Q: A phenylalanine sits on a helix of the target, a bacterial DNA polymerase beta domain protein region. How does a nanobody meet that ring and its surroundings?

Target sequence: MQSTDKLLKTLQDFKQKHAQEYGLLEIGLFGSVARGELKESSDVDVVIRIERPDLFLLAGLKSELEEVLQCPVDIVTYRENMNPFLKRRIDKEALYA

Starting nanobody: QVQLVESGGGLVQAGGSLRLSCAASGFSFRESVTYWYRQAPGKEREWVAAIDNRPGETRYADSVKGRFTISRDNAKNTVYLQMNSLKPEDTAVYYCNVVFLREDGRLVRYWGQGTQVTVSA

Predicted structure:
Amino acid sequence: MQSTDKLLKTLQDFKQKHAQEYGLLEIGLFGSVARGELKESSDVDVVIRIERPDLFLLAGLKSELEEVLQCPVDIVTYRENMNPFLKRRIDKEALYA
Amino acid sequence: QVQLVESGGGLVQAGGSLRLSCAASGFSFRESVTYWYRQAPGKEREWVAAIDNRPGETRYADSVKGRFTISRDNAKNTVYLQMNSLKPEDTAVYYCNVVFLREDGRLVRYWGQGTQVTVSA
Repeated sequence: MQSTDKLLKTLQDFKQKHAQEYGLLEIGLFGSVARGELKESSDVDVVIRIERPDLFLLAGLKSELEEVLQCPVDIVTYRENMNPFLKRRIDKEALYA
Repeated sequence: QVQLVESGGGLVQAGGSLRLSCAASGFSFRESVTYWYRQAPGKEREWVAAIDNRPGETRYADSVKGRFTISRDNAKNTVYLQMNSLKPEDTAVYYCNVVFLREDGRLVRYWGQGTQVTVSA
């Protein structure tokens, strides 16, 4: 698995290229990758904010991120009324591209 | 906990029909998108059809338009793929794939184990 800094650079490039296509407002890393606890086979936790959540669009986004990062990606959509424990964790530790 | 069970595959002659089923459990079926994919031997897995969690939203690959119909029965938590006018090139393992958002906001995707469809000339 690439380092956290390299993963962030990849997300930054991805955002720059695809933001309009997905209505992507923010994209970041959280969880073990954001804390620097990398394992070779770990999933990458990604938080996103998009203008209009759509399951077809989100499924496509997940697939494209997995292709670009070459690892499994867990996507969480950030919402003000999301699960409060997850929201606090993301607010505390997320690294945005 | 999440289970997807495909069924309805088999051997059929060209021009025939089959109906595949994907029975789902362990998640909020009404708030999910279901896909059918297929993979022929030696080829990459390819998308075939999709049905949205909203009524009436279906999509098809060009290779199956007019021949295949995807539908869902929310009471039975089941998605169907009606395959008509089958051709030998439709021979593949067909996979059900579901995507939904959990209550915690996490986007999750699950695959079934697949069901074999064989179309003889």

A: All structures and outcomes here are computed, and none has been measured. Numbering runs sequentially along each chain, not by an antibody scheme.

The ring is the target's Phe56, initially surrounded by binder Val33 and Tyr35 in CDR1 and Ala50, Asp52 and Arg59 in CDR2. CDR3 lies against the same helix and a neighbouring strand, where binder Gly105 and Leu107 form backbone hydrogen bonds with target Thr77 and Ile75. Each candidate is compared with the baseline, the best design so far.

Q: What does I51L do in CDR2?

A: The score is essentially unchanged, so the baseline stays. Binder Ile51 only grazes target Phe56, and leucine makes no lasting contact. Both are hydrophobic and similar in size, which probably suits this marginal position equally.

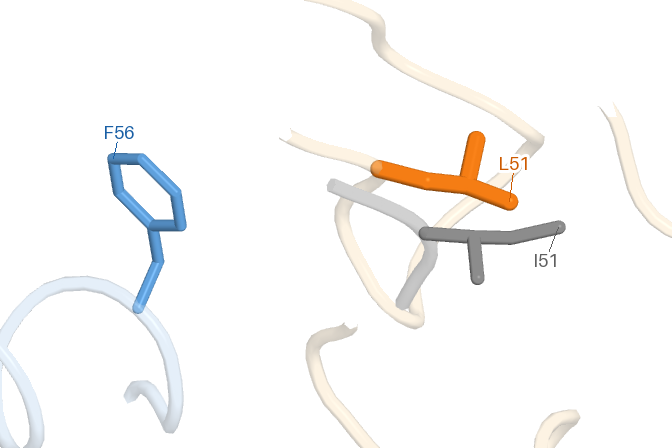
I51L beside target Phe56, with the old side chain gray, the new one orange and the target's residues blue. These views use one predicted model apiece and draw its polar contacts as dashes; the text follows the consensus of the predictions, so the two can differ.

Q: And R59F in CDR2 with G105P in CDR3?

A: This candidate is inferior by the score and is dropped. No reliable pose is predicted. Binder Arg59 had rested on target Phe56, and Gly105 had bonded to target Thr77. Proline lacks a backbone NH and could disrupt that strand pairing, but either replacement may be responsible.

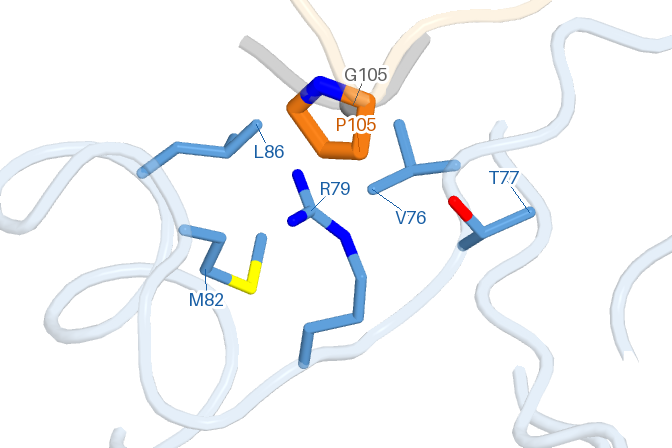
G105P with target Val76, Thr77, Arg79, Met82 and Leu86.

Q: What about R59D alone?

A: It too is inferior, and is discarded. The model cannot place the nanobody with confidence. Arginine's long chain and flat, positive tip can lie against the target's Phe56 ring, and a short, negative aspartate is probably a poor substitute.

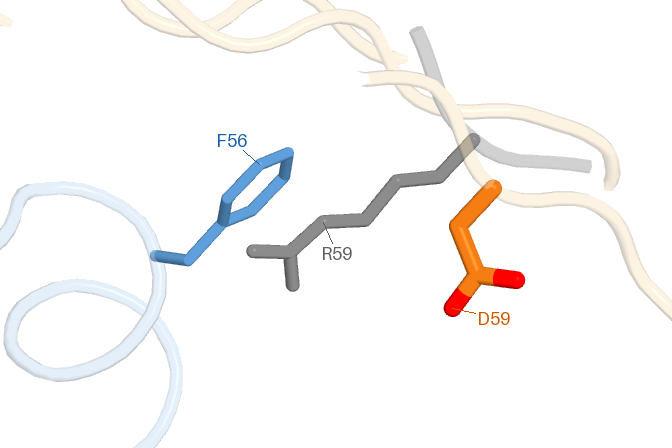
R59D beside target Phe56.

Q: How does P55K in CDR2 fare with G105L?

A: The pair is far superior by the score and becomes the baseline. Binder Leu105 keeps the backbone bond to target Thr77 and adds packing against target Arg79 and Met82, which glycine has no side chain to reach. Binder Lys55 brushes the target's oppositely charged Asp54, where proline had no steady contact. Elsewhere, binder Glu57 meets target Phe56 and binder Arg109 bonds to the backbone of target Ala59, while some CDR3 packing is lost. The added hydrophobic contact is a plausible cause, though neither replacement is isolated.

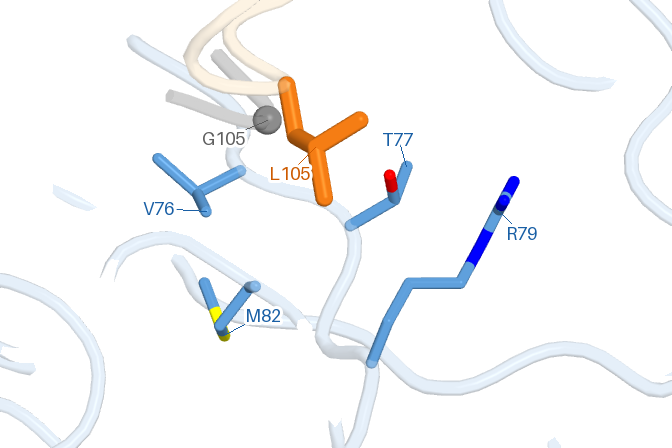
G105L with target Val76, Thr77, Arg79 and Met82.

Q: What comes of R102D in CDR3?

A: It is superior by the score and is carried forward. Neither residue holds a contact with the target, so the effect seems indirect. Binder Asp104 gains a hydrogen bond to target Asn83 and binder Leu105 engages target Thr77 more closely, although packing on target Ala59 and binder Arg106's salt bridge to target Asp45 disappear. The charge reversal may help the loop settle near the target's arginines.

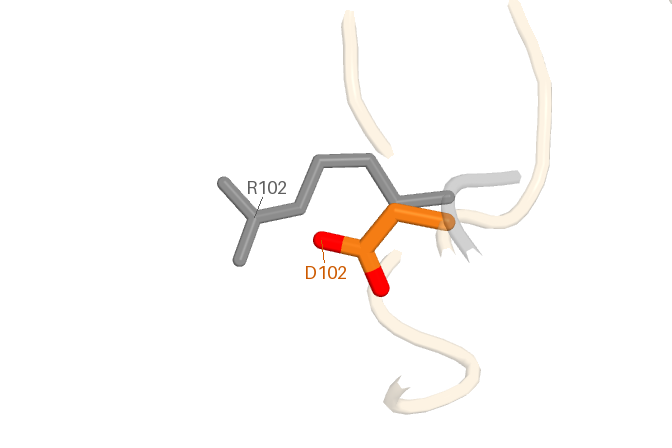
R102D, with no target residue close enough to be drawn.

Q: And F100P with D104Q, in the same loop?

A: The score rates this candidate far inferior, and it is set aside. No dependable pose emerges. Binder Phe100 had only skimmed target Leu55, while Asp104 had bonded to target Asn83. Proline may distort the loop, or the longer, neutral glutamine may miss that bond.

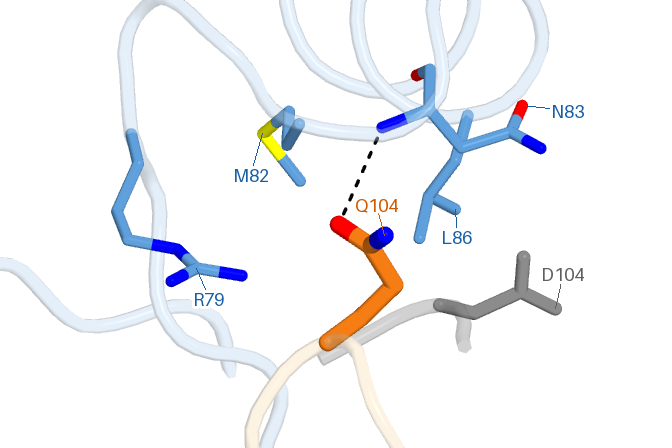
D104Q with target Arg79, Met82, Asn83 and Leu86.

Q: What happens with L105Y and L107W?

A: They are far inferior together, leaving the baseline in place. The backbone pairing survives, but binder Tyr105 keeps only the packing on target Arg79, losing that on Thr77 and Met82. Binder Trp107 still touches target Leu58 but trades Lys62 for Leu55 and Ile75. Binder Asp104's bond to target Asn83 also goes. The bulky rings may shift a loop that the leucines fit well.

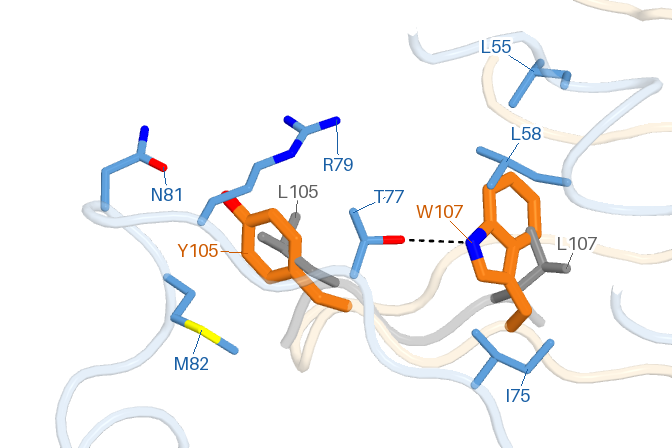
L107W and L105Y with target Leu55, Leu58, Ile75, Thr77, Arg79 and Met82.

Q: What about V33L, R54V and R109Q, one in each CDR?

A: By the score this candidate is far inferior, and it is not kept. Binder Leu33 covers target Leu55 and Phe56 as valine does, though binder Tyr35 loses its packing on Phe56. Binder Gln109 gives up a faint contact with target Ala59. Binder Arg54, initially salt-bridged to target Asp54, has no steady partner in this baseline, and valine finds none. These small changes do not explain so large a drop.

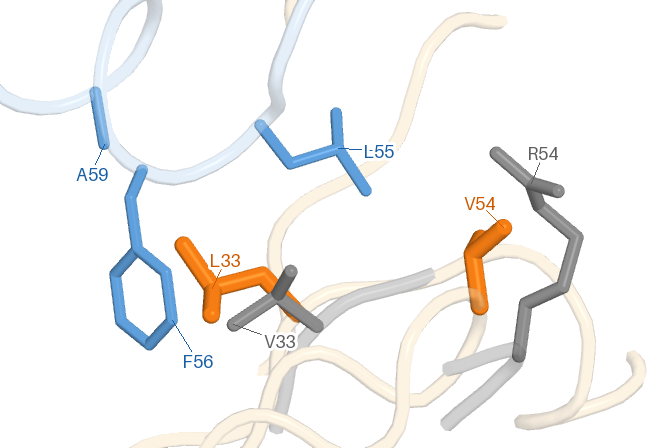
V33L and R54V with target Leu55, Phe56 and Ala59.

Q: How does R59V compare?

A: Valine is inferior by the score, so arginine stays. Binder residue 59 no longer reaches target Phe56, and binder Glu57 comes off the ring too. Hydrophobic character apparently cannot make up for a short side chain here.

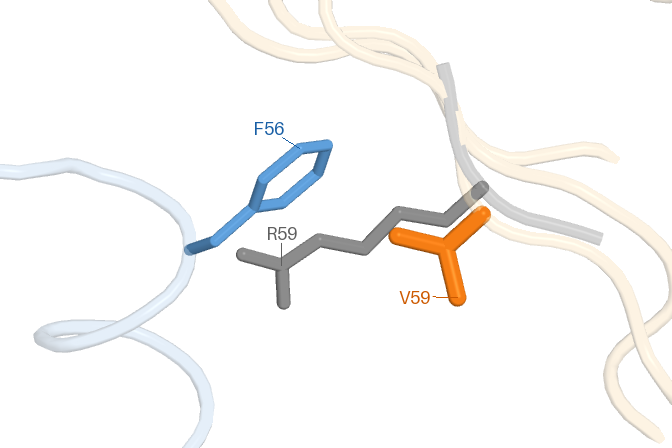
R59V beside target Phe56.

Q: And R30S in CDR1?

A: The score hardly moves, and the baseline stands. Neither arginine nor serine engages the target, which probably explains why length and charge matter little here.

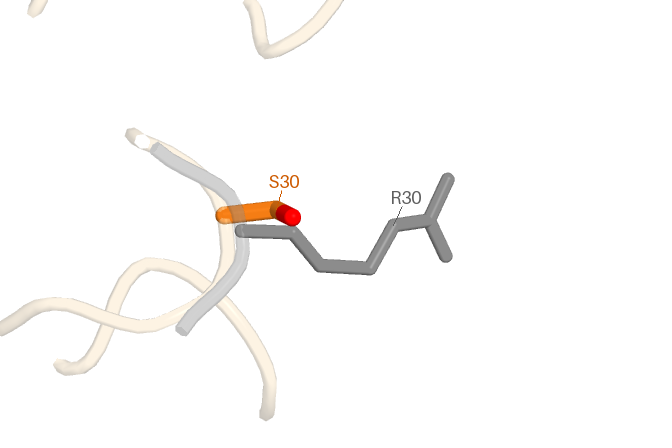
R30S, with no target residue near enough to be shown.

Q: What does V99F do in CDR3?

A: It comes out about level and is not adopted. Binder Val99 just grazes target Leu55, whereas the larger phenylalanine lies against target Ala59 and Lys62, and binder Tyr35 regains Ala59. The ring fits, but extra contact does not by itself raise predicted binding.

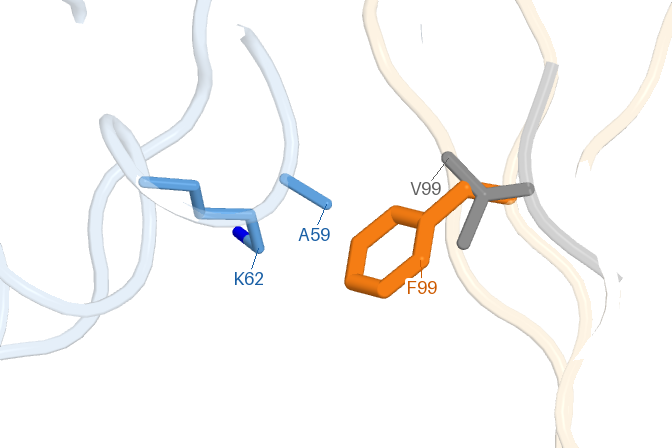
V99F with target Ala59 and Lys62.

Q: And V33L with T34V, both in CDR1?

A: This candidate roughly ties with the baseline, which remains. Binder Leu33 again covers target Leu55 and Phe56 while Tyr35 loses its packing on the ring, and binder residue 34 stays clear of the target. Leucine seems tolerated on this hydrophobic patch, so the earlier drop more likely involves R54V or R109Q.

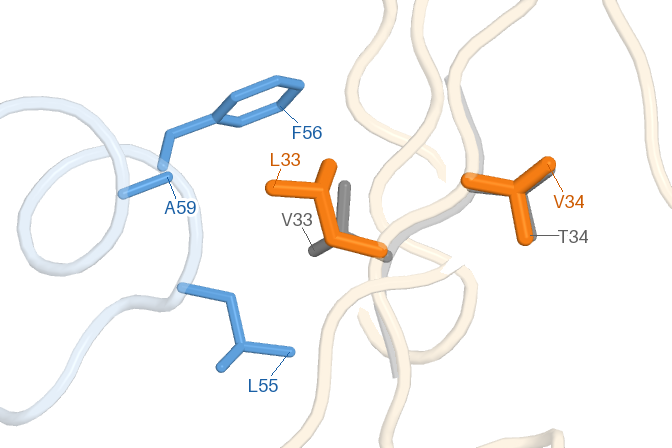
V33L and T34V with target Leu55, Phe56 and Ala59.

Q: What follows from L105P with L107G?

A: The result is far inferior by the score and is dropped. The prediction gives no trustworthy pose. The binder's two leucines had paired with the target's strand at Thr77 and Ile75 and packed on its Met82, Arg79, Leu58 and Lys62. Proline removes a backbone donor and glycine a whole side chain, so both anchors are probably compromised.

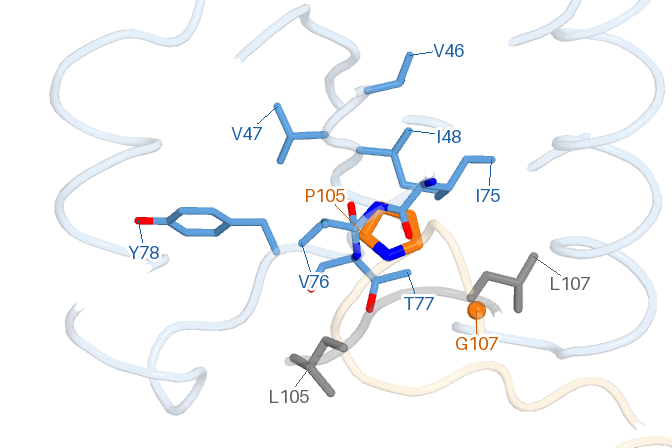
L105P and L107G, laid onto the earlier design's pose, with target residues including Ile75, Val76, Thr77 and Tyr78.

Q: How about K55R and R59G in CDR2, with R106K in CDR3?

A: The three together are inferior and go no further. Binder Arg55 brushes target Asp54 as lysine does. Binder Lys106 keeps the packing on target Val76, forms a salt bridge with target Asp74 and avoids arginine's closeness to the like-charged target Arg89. However, binder Gly59 and Glu57 make no steady contact with target Phe56. The other replacements of Arg59 suggest that uncovering this ring is the main cost.

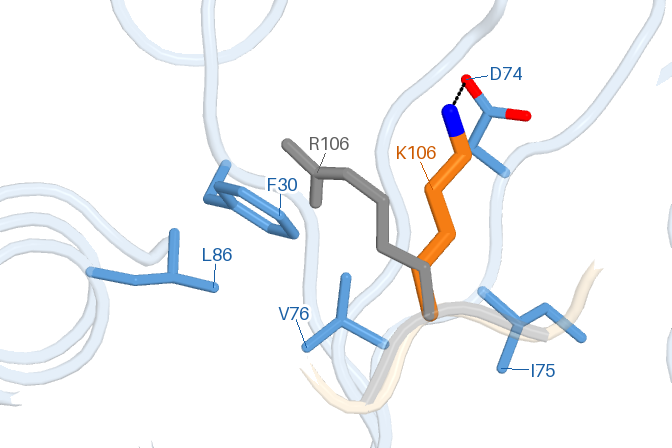
R106K with target Phe30, Asp74, Ile75, Val76 and Leu86.

Q: What does G56D do in CDR2?

A: The score puts it far inferior, so glycine is retained. Binder residue 56 has no steady target contact in either form, so contacts offer no explanation. The loop may need a backbone shape that glycine adopts easily, or the added negative charge may be unwelcome.

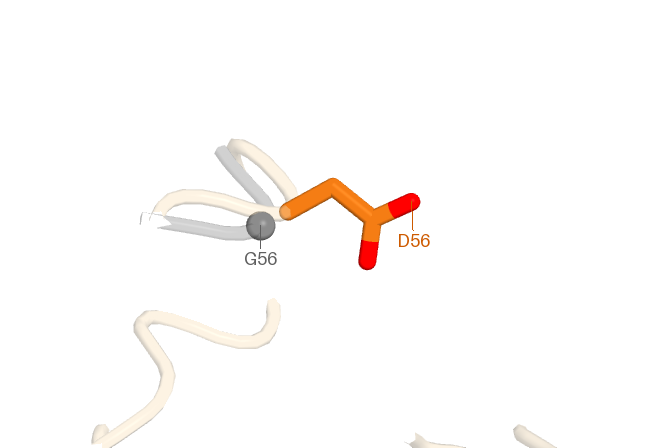
G56D, with no target residue within drawing range.

Q: And V33L, V99F and R109Q together?

A: This combination is superior by the score and becomes the baseline. Binder Leu33 lies on target Leu55 and Phe56, Phe99 packs against target Ala59, and Gln109 grazes target Lys62 instead of Ala59. Binder Arg106 regains its salt bridge to target Asp45, while Tyr35 loosens from the ring. The larger hydrophobic side chains may complement each other on the helix, but no single replacement can take the credit. The result also points to R54V in the earlier drop, without isolating it.

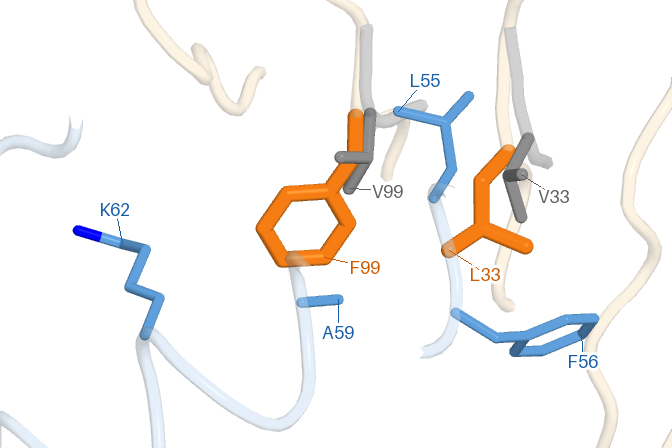
V33L and V99F with target Leu55, Phe56, Ala59 and Lys62.

Q: What about S32D with Y35F, in CDR1?

A: That candidate is far inferior by the score and is discarded. Binder Asp32 skims target Leu55 as serine does, and Phe35 packs on target Ala59, which tyrosine only brushes. Binder Asp52 leaves target Phe56 and Asp104 leaves target Leu86, although other CDR3 packing grows. A charge beside a hydrophobic patch could be costly, as could losing tyrosine's hydroxyl.

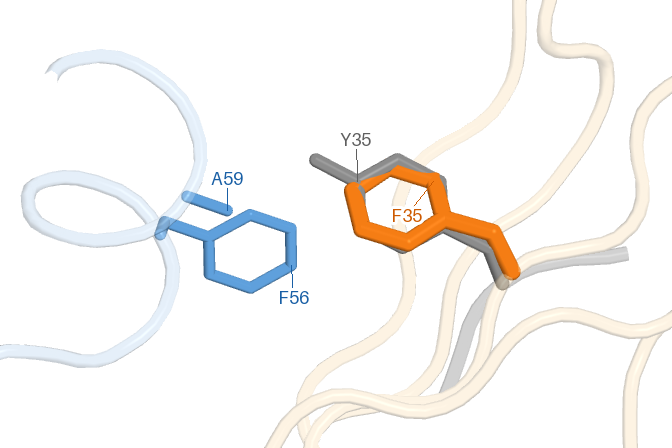
Y35F with target Phe56 and Ala59.

Q: And Y35P?

A: The score is about the same, and the baseline holds. Proline loses binder Tyr35's light contacts with target Phe56 and Ala59, which appear dispensable by now. That makes S32D the likelier cause of the preceding drop, though it is not tested alone.

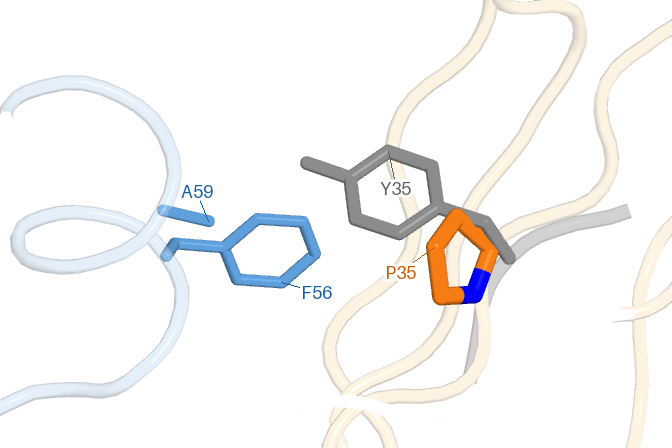
Y35P with target Phe56 and Ala59.

Q: Which design is best overall?

A: It carries V33L, P55K, V99F, R102D, G105L and R109Q. It is far superior to the start by the score, and its interface is predicted with confidence.

Final nanobody: QVQLVESGGGLVQAGGSLRLSCAASGFSFRESLTYWYRQAPGKEREWVAAIDNRKGETRYADSVKGRFTISRDNAKNTVYLQMNSLKPEDTAVYYCNVFFLDEDLRLVQYWGQGTQVTVSA

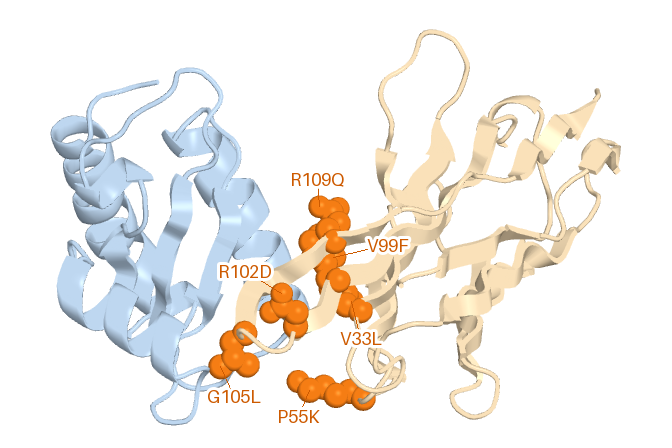
The whole final complex, with the target pale blue, the binder pale orange and side chains that differ from the start as orange spheres.

Q: What does this target want from a binder?

A: The predictions favor a well-covered helix and a paired strand. On the helix, target Phe56 is enclosed by binder Leu33, Ala50, Asp52, Glu57 and Arg59, with the long arginine preferred over every alternative tried. Hydrophobic side chains at binder positions 33, 99 and 101 cover target Leu55, Ala59 and Leu58, and the binder's positive Lys55 pairs with target Asp54.

Along the strand, the predictions favor leucines at binder positions 105 and 107, bonding through their backbones to target Thr77 and Ile75 while their side chains pack on either side. Binder Asp104 supplies a hydrogen bond to target Asn83, Arg106 a salt bridge to target Asp45, and aspartate is preferred to arginine at binder position 102 despite making no contact.

They disfavor short side chains at binder position 59 and aspartate in place of binder Gly56. With less certainty, because the replacements come in groups, they also disfavor proline at binder positions 100 and 105, bulky rings or glycine in place of the two anchoring leucines, aspartate at 32 and valine at 54.